The target is a Streptomyces protein of the peptidase inhibitor I36 family, possibly a single domain of it. Its site is a patch of strands and loops with a largely hydrophobic surface and a few polar side chains. The binder is a nanobody, and each chain is numbered sequentially, without an antibody numbering scheme.

Target sequence: MKDKMIISKRAVQTAVAVACAVFGLAGPASASTAGANACTSGNSCASISGLTGHAAANNNGADCAYKNLCLYTGTNYTGTRYDLYSCKTYYLLKWYGNGSYVNNETANAVANYYDENGGYLHSDVPGMKSGQMDYSPVWSVRNC

Starting nanobody: EVQLVESGGGLVQAGGSLRLSCVASGITISNDLAAWYRQPPGNERDWVATIRNGFRSYADSVKGRFTVSRDNAKNTLYLQMNSLEPEDTATYYCWDSKHQIWGQGTLVTVSS

A model of the two together, with the target as the first chain:
Amino acid sequence: MKDKMIISKRAVQTAVAVACAVFGLAGPASASTAGANACTSGNSCASISGLTGHAAANNNGADCAYKNLCLYTGTNYTGTRYDLYSCKTYYLLKWYGNGSYVNNETANAVANYYDENGGYLHSDVPGMKSGQMDYSPVWSVRNC
Amino acid sequence: EVQLVESGGGLVQAGGSLRLSCVASGITISNDLAAWYRQPPGNERDWVATIRNGFRSYADSVKGRFTVSRDNAKNTLYLQMNSLEPEDTATYYCWDSKHQIWGQGTLVTVSS
């Protein structure tokens, strides 16, 4: 759990590795000073363990390829898109706000969403999509 | 022997209501995940509504007009459709997640 537990590359590290981070600051950093808003609210530091995020195409979720469940860090299918393809449990890290999803999976797939205690929160099936999903209680998604 | 059978479809005027039933036989429908889909003439099958236990979700096009429910004693899933529009014309199918089975469908035609 060390690597999962600590996206310790959180703000503190980013600030040091500065090379890049400092400067989205002006543009997106209307959020102001990095350290203050880093990874304590919203989905700006959200990730899914073992997955690489992709910039959303902002086309109402049409960028979610067939056979995938796609989770978006922004509402209305914006922000960073994560593509969940394999039958397994995926762990959401630092998802503290509203995002969205598109279920473009094959006919028999079901995605089940759970809180940190394994409590059931939500299910989606092929053809479902939502432009607003509250990810703050969501700890994991089992996509099978 | 294991099957889902939809019923309650038919011809209805715009603004009218229908209630679809999906009766399971050969299995007991649990409080597990079930769904309604529809296939408009000449189009692909679209998701309509999902129910698991007491949790319900709806496609945007039917929110506020359609209600999914189930009666465990009757082993039946329902779709109440109100304020029907011509765009709701389709064959409606129920689906059971646990057994991964589909019904044969029931046709709903909404005339203007």
């Amino acid at each position: 759990m060390k690597d999962k537990m600590i996206i310790s590359k959180r703000a503190v590290q980013t600030a040091v590795a500065v090379a890049c981070a400092v400067f989205g600051l002006a543009g997106p950093a209307s959020a102001s000073t990095a350290g203050a808003n880093a990874c304590t609210s919203g989905n700006s530091c959200a990730s899914i363990s073992g997955l690489t995020g992709h910039a959303a195409a902002n086309n109402n979720g049409a960028d979610c390829a067939y056979k995938n469940l796609c989770l978006y860090t922004g509402t209305n299918y914006t922000g960073t898109r994560y593509d969940l393809y394999s039958c397994k449990t995926y762990y959401l890290l630092k998802w503290y706000g509203n995002g969205s999803y598109v279920n473009n999976e094959t006919a028999n797939a079901v995605a089940n969403y759970y809180d940190e205690n394994g409590g059931y929160l939500h299910s989606d099936v092929p053809g479902m999509k939502s432009g607003q999903m509250d990810y703050s209680p969501v700890w994991s998604v089992r996509n099978c | 022997e294991v099957q889902l059978v939809e019923s309650g479809g038919g011809l209805v005027q715009a603004g009218g209501s229908l209630r679809l039933s999906c009766v399971a036989s050969g299995i007991t429908i649990s409080n597990d995940l079930a769904a309604w889909y529809r296939q408009p003439p000449g189009n692909e099958r679209d998701w309509v509504a999902t129910i698991r236990n007491g949790f319900r979700s709806y496609a945007d096009s039917v929110k506020g007009r359609f209600t999914v429910s189930r009666d465990n004693a009757k082993n039946t899933l329902y779709l109440q459709m109100n304020s029907l529009e011509p765009e709701d014309t389709a064959t409606y199918y129920c689906w059971d997640s646990k057994h991964q089975i589909w019904g044969q469908g029931t046709l709903v035609t909404v005339s203007s």

At the start, binder L33 lies against target V110, S123 and V125, while binder W95 meets N108, V110 and V125. Binder W47 and T50 touch target M128, binder R52 reaches N112 and Y120, and binder Y37 hydrogen-bonds to the backbone of P126. Every structure and binding outcome here is computed, and nothing is measured. Each step mutates the current lead, initially the starting nanobody.

## Step 1: S57V

Binder S57, in CDR2, only grazes target M128. The S57V variant, modelled in complex with the target, is seemingly no different as a binder. Valine sits more fully against M128, but this extra nonpolar contact apparently adds little. The mutation is not kept.

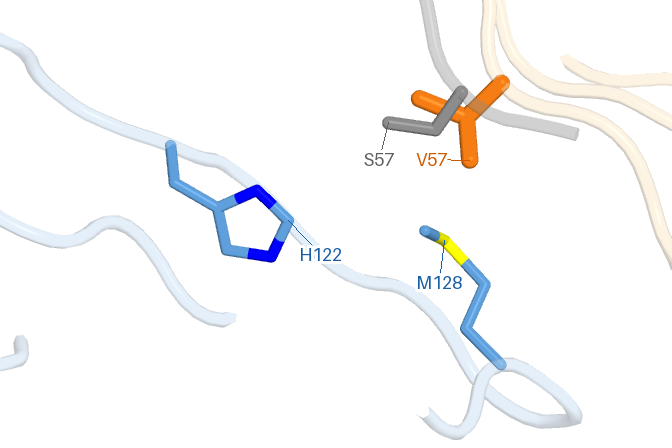
S57V beside target H122 and M128, with the old side chain gray, the new one orange and target residues blue. Only one of the repeated predictions is pictured each time, with dashes for its possible hydrogen bonds; only those that persist from model to model count as bonds in the text.

## Step 2: A34L

Binder A34, in CDR1, has no lasting contact with the target. Relative to the current lead, A34L is predicted to bind better. Leucine also stays clear of the target, but binder Q100 gains a hydrogen bond to the backbone of target N108. The effect is probably indirect, perhaps through internal packing that repositions CDR3. This variant becomes the lead.

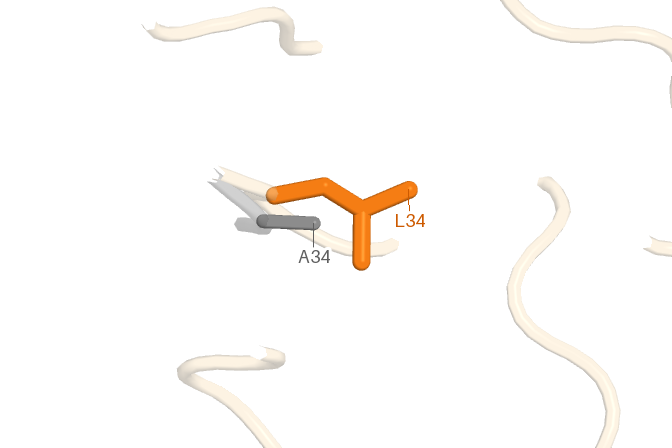
A34L, with no target residue near enough to be drawn.

## Step 3: R52K and S57Y

In CDR2, binder R52 hydrogen-bonds to target N112 and S123 and rests on Y120, while S57 brushes M128. It seems that R52K and S57Y, when placed in the current lead, are favorable to predicted binding. Lysine keeps only the Y120 contact. Tyrosine spans H122 and M128 and hydrogen-bonds to H122, which may outweigh the lost bonds, though the pair is not separated here. Both are carried forward.

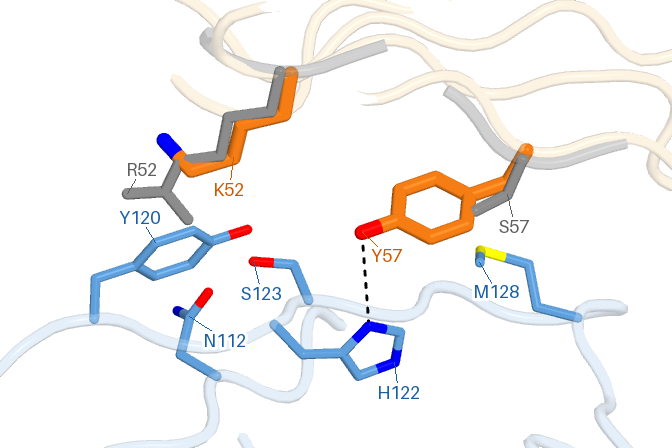
R52K and S57Y with target N112, Y120, H122, S123 and M128.

## Step 4: L33I and T50D

Binder L33, in CDR1, touches target V125, and T50, in CDR2, touches M128. With L33I and T50D, the binder ends up binding far worse in the prediction, and no reliable pose emerges. A charge beside methionine could be costly, as could a differently branched side chain beside valine. The lead stands.

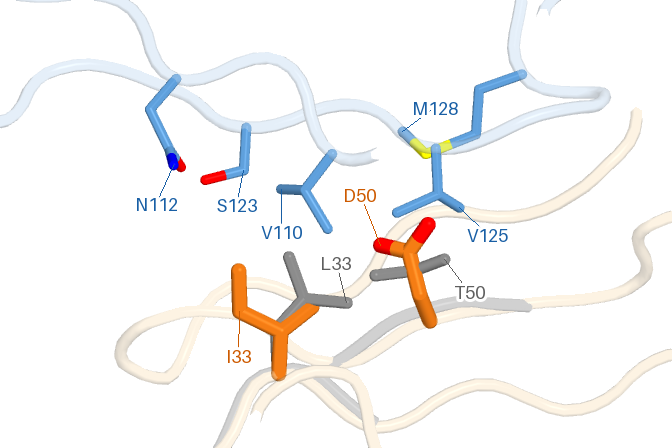
L33I and T50D laid onto the earlier pose, with target V110, N112, S123, V125 and M128.

## Step 5: N53W

Binder N53, in CDR2, makes glancing contact with target Y120. Modelled with the target, the N53W variant appears to bind about as well as the lead. Tryptophan does settle against Y120, so a fuller contact again brings no evident gain, perhaps because it lies at the rim. Asparagine stays.

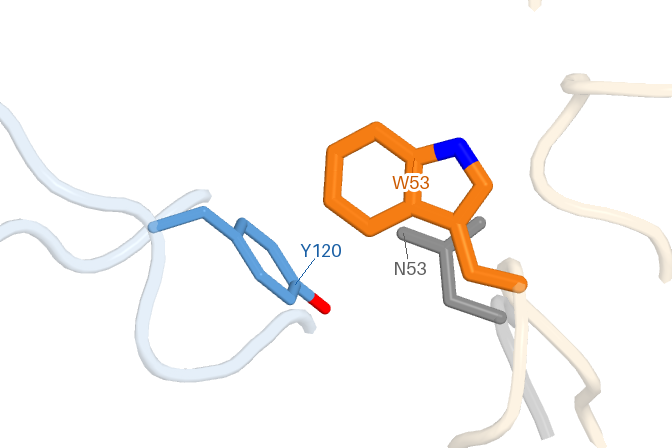
N53W next to target Y120.

## Step 6: Y57M

Binder Y57 touches target H122 and M128 and hydrogen-bonds to H122. Relative to the current lead, Y57M is expected to bind worse. Methionine retains M128 but loses H122. Since valine also reached only M128 and did no better than serine, tyrosine's value probably lies in engaging the histidine. Y57 is retained.

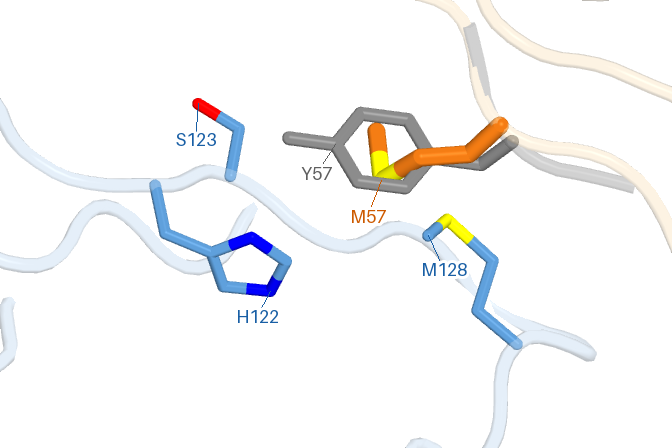
Y57M with target H122, S123 and M128.

## Step 7: S97A and K98T

In CDR3, binder S97 skims target V110, and K98 has no stable target contact. Placed in the current lead, S97A and K98T seem favorable to modelled binding. Alanine lightly touches V110 and V125, and threonine makes no steady contact. Binder L33 gains contact with target S123, while W95 loses a hydrogen bond to N108. A small nonpolar group may suit the valines, but neither mutation can be credited alone. Both join the lead.

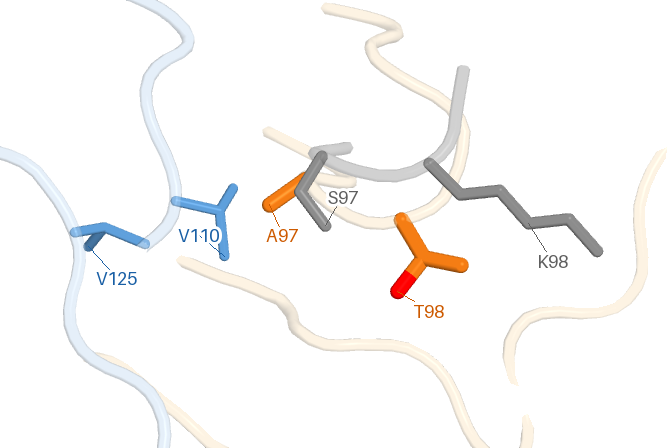
S97A and K98T with target V110 and V125.

## Step 8: Y57N and Q100D

Binder Y57 engages target H122 and M128, while Q100, in CDR3, lies against N108 and hydrogen-bonds to its backbone. With Y57N and Q100D, the computed complex ends up weaker. Asparagine reaches only M128, aspartate bonds to N108 but no longer to its backbone, and binder L33 slips off V125. Losing H122 probably contributes, as in step 6. Neither is kept.

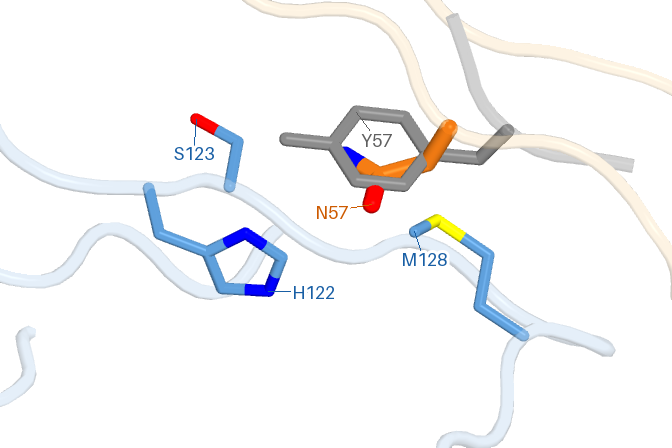
Y57N with target H122, S123 and M128.

## Step 9: K52L and Q100N

Binder K52 rests on target Y120, and Q100 bonds to the N108 backbone. The variant with K52L and Q100N is, in the model, a weaker binder. Leucine trades Y120 for S123, which binder L33 no longer touches. Asparagine meets N108 without the hydrogen bond. Both replacements may simply be too short, and the lead is unchanged.

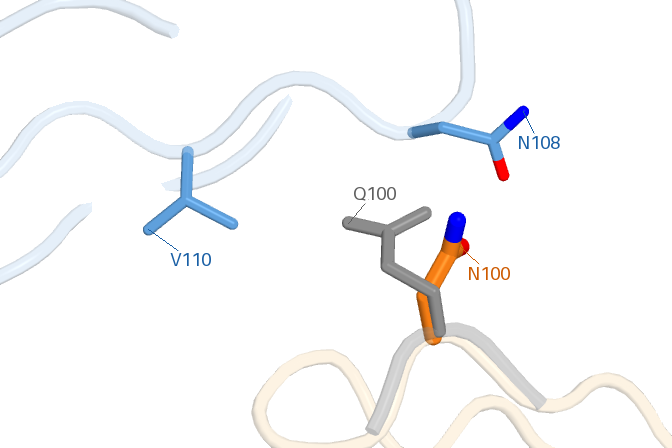
Q100N with target N108 and V110.

## Step 10: L33P and W95Y

Binder L33 nestles against target V110, S123 and V125, and W95, in CDR3, covers N108 and V125. Relative to the current lead, L33P with W95Y is predicted to bind far worse. The complex has no dependable arrangement. Both mutations shrink side chains around V125, and proline may also distort CDR1. They are discarded.

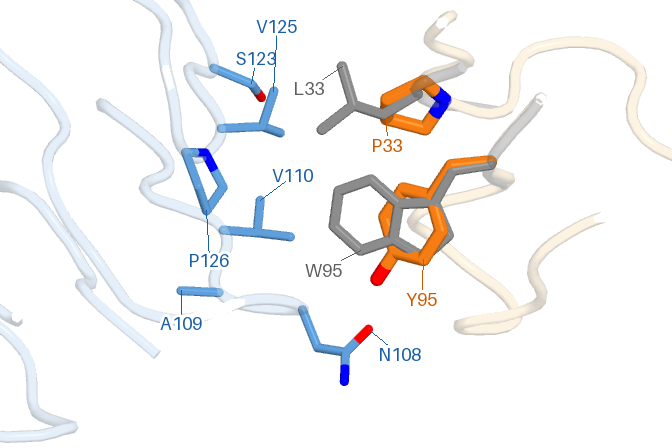
L33P and W95Y laid onto the earlier pose, with target N108, A109, V110, S123, V125 and P126.

## Step 11: K52G and Q100A

Binder K52 and Q100 contact target Y120 and N108, respectively. It seems that K52G and Q100A together are highly unfavorable to computed binding. Neither small replacement keeps a steady contact. Binder F55 now meets target Y120, H122 and S123, but apparently cannot make up for losses at both ends of the site. The lead remains.

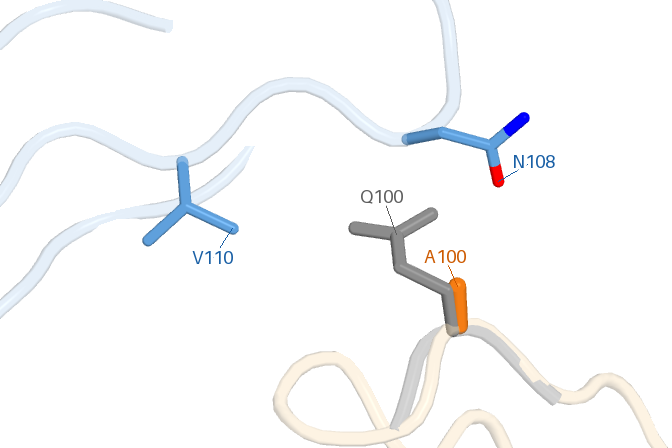
Q100A with target N108 and V110.

## Step 12: L33I and A97D

Binder L33 contacts target V110, S123 and V125, and A97 grazes the same valines. As for L33I with A97D, predicted binding ends up far worse, with no trustworthy pose. As in step 4, isoleucine arrives alongside an aspartate near nonpolar residues, so its own effect remains unknown. Neither is adopted.

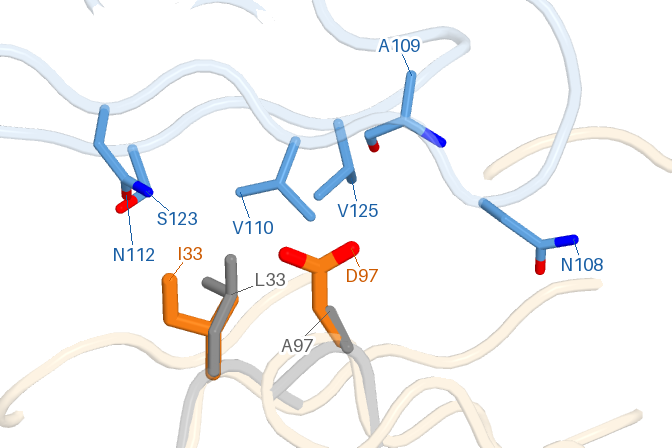
L33I and A97D laid onto the earlier pose, with target N108, A109, V110, N112, S123 and V125.

## Step 13: L33E and K52R

Binder L33 sits by target V110, S123 and V125, and K52 by Y120. The modelled variant with L33E and K52R is seemingly a much weaker binder, and cannot be placed with confidence. Earlier leads accommodated R52, so the likelier cause is glutamate's charge against the valines. The lead is kept.

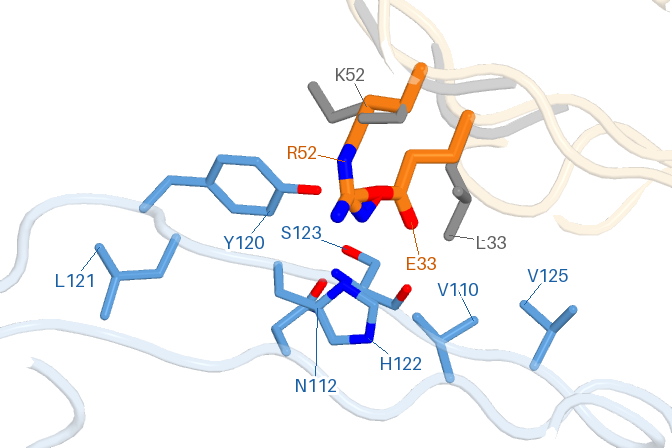
L33E and K52R laid onto the earlier pose, with target V110, N112, Y120, L121, H122, S123 and V125.

## Step 14: W95H and Q100Y

Binder W95 bridges target N108 and V125, and Q100 bonds to the N108 backbone. Relative to the current lead, W95H with Q100Y is expected to bind worse. Histidine just brushes A107 and N108, while tyrosine leans on N108 without the bond. Binder W102 gains contact with target A107, which apparently does not compensate. Both mutations are dropped.

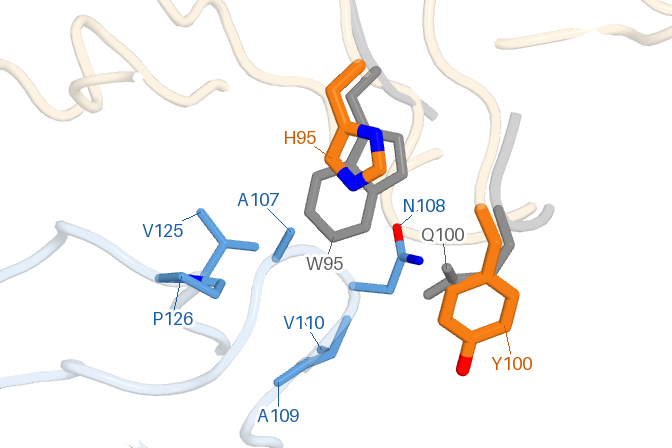
W95H and Q100Y with target A107, N108, A109, V110, V125 and P126.

## Step 15: L33D and Y57N

Binder L33 meets target V110, S123 and V125, while Y57 meets H122 and M128. In the current lead, L33D and Y57N seem very unfavorable to predicted binding, leaving no credible pose. Y57N was part of a milder loss in step 8, which suggests that aspartate near the valines does much of the damage. The lead holds.

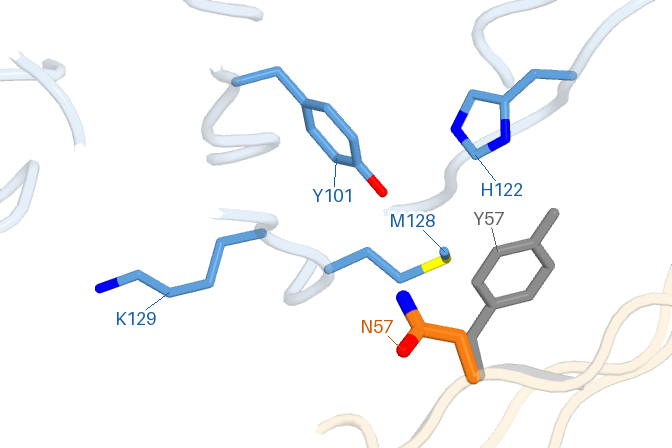
Y57N laid onto the earlier pose, with target Y101, H122, M128 and K129.

## Step 16: K52I and A97W

Binder K52 touches target Y120, and A97 lightly meets V110 and V125. With K52I and A97W, the binder ends up far weaker in the model. Isoleucine only skims Y120 and S123. Tryptophan contacts N108 and V110 and bonds to the N108 backbone, but binder L33 loses S123. The bulky ring may shift the binder out of register. Neither is retained.

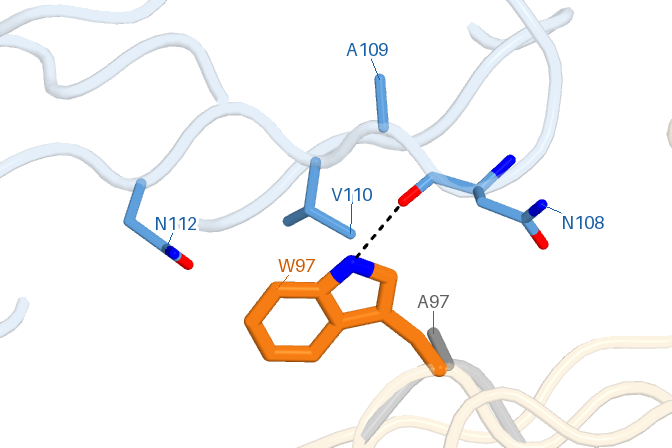
A97W with the old binder laid onto the new pose, showing target N108, A109, V110 and N112.

## Step 17: A97V and Q100E

Binder A97 grazes target V110 and V125, and Q100 bonds to the N108 backbone. The variant with A97V and Q100E is modelled as a far weaker binder. Valine presses on both target valines, but binder L33 loses V125 and glutamate has no steady contact. Valine may crowd L33, and glutamate lacks glutamine's side-chain hydrogen-bond donor. The lead is unchanged.

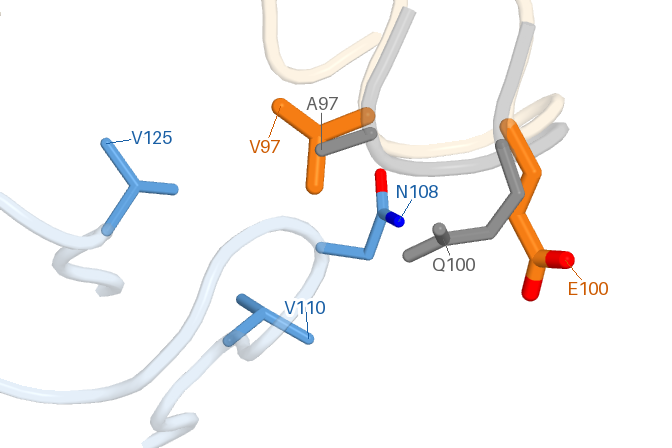
A97V and Q100E with target N108, V110 and V125.

## What the target asks of a binder

The best design is the lead from step 7, carrying A34L, R52K, S57Y, S97A and K98T. It is predicted to bind far better than the start, with a confidently modelled interface.

Final nanobody: EVQLVESGGGLVQAGGSLRLSCVASGITISNDLLAWYRQPPGNERDWVATIKNGFRYYADSVKGRFTVSRDNAKNTLYLQMNSLEPEDTATYYCWDATHQIWGQGTLVTVSS

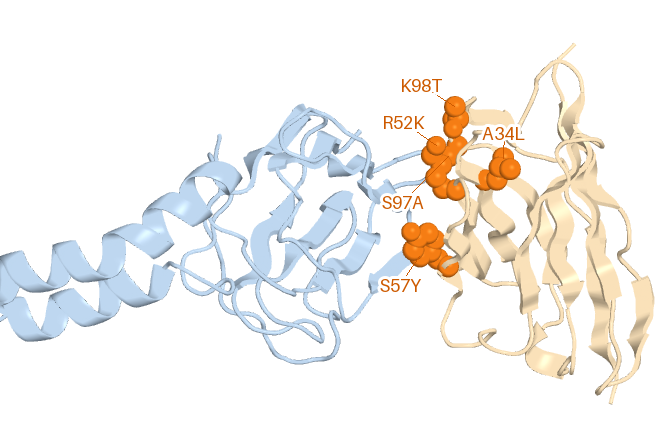
The final complex, with the target pale blue, the binder pale orange and the mutated side chains as orange spheres.

The predictions favor nonpolar cover for target V110 and V125, supplied by binder L33 and W95 with a small A97 alongside. Around target N108, they favor binder Q100 bonding to the backbone, joined by a hydrogen bond from W102. L34 appears to help without touching the target.

Across the site, they favor a long side chain such as K52 against target Y120, and Y57 to reach H122. Binder W47 and T50 lie against target M128, and Y37 bonds to the P126 backbone, though W47 and Y37 are never varied.

The predictions argue against acidic residues near the valines or M128, extra bulk at binder position 97, and replacing L33, W95 or Q100. These warnings rest on paired mutations, so individual blame is uncertain. Added contact alone, as with V57 or W53, brings no predicted gain.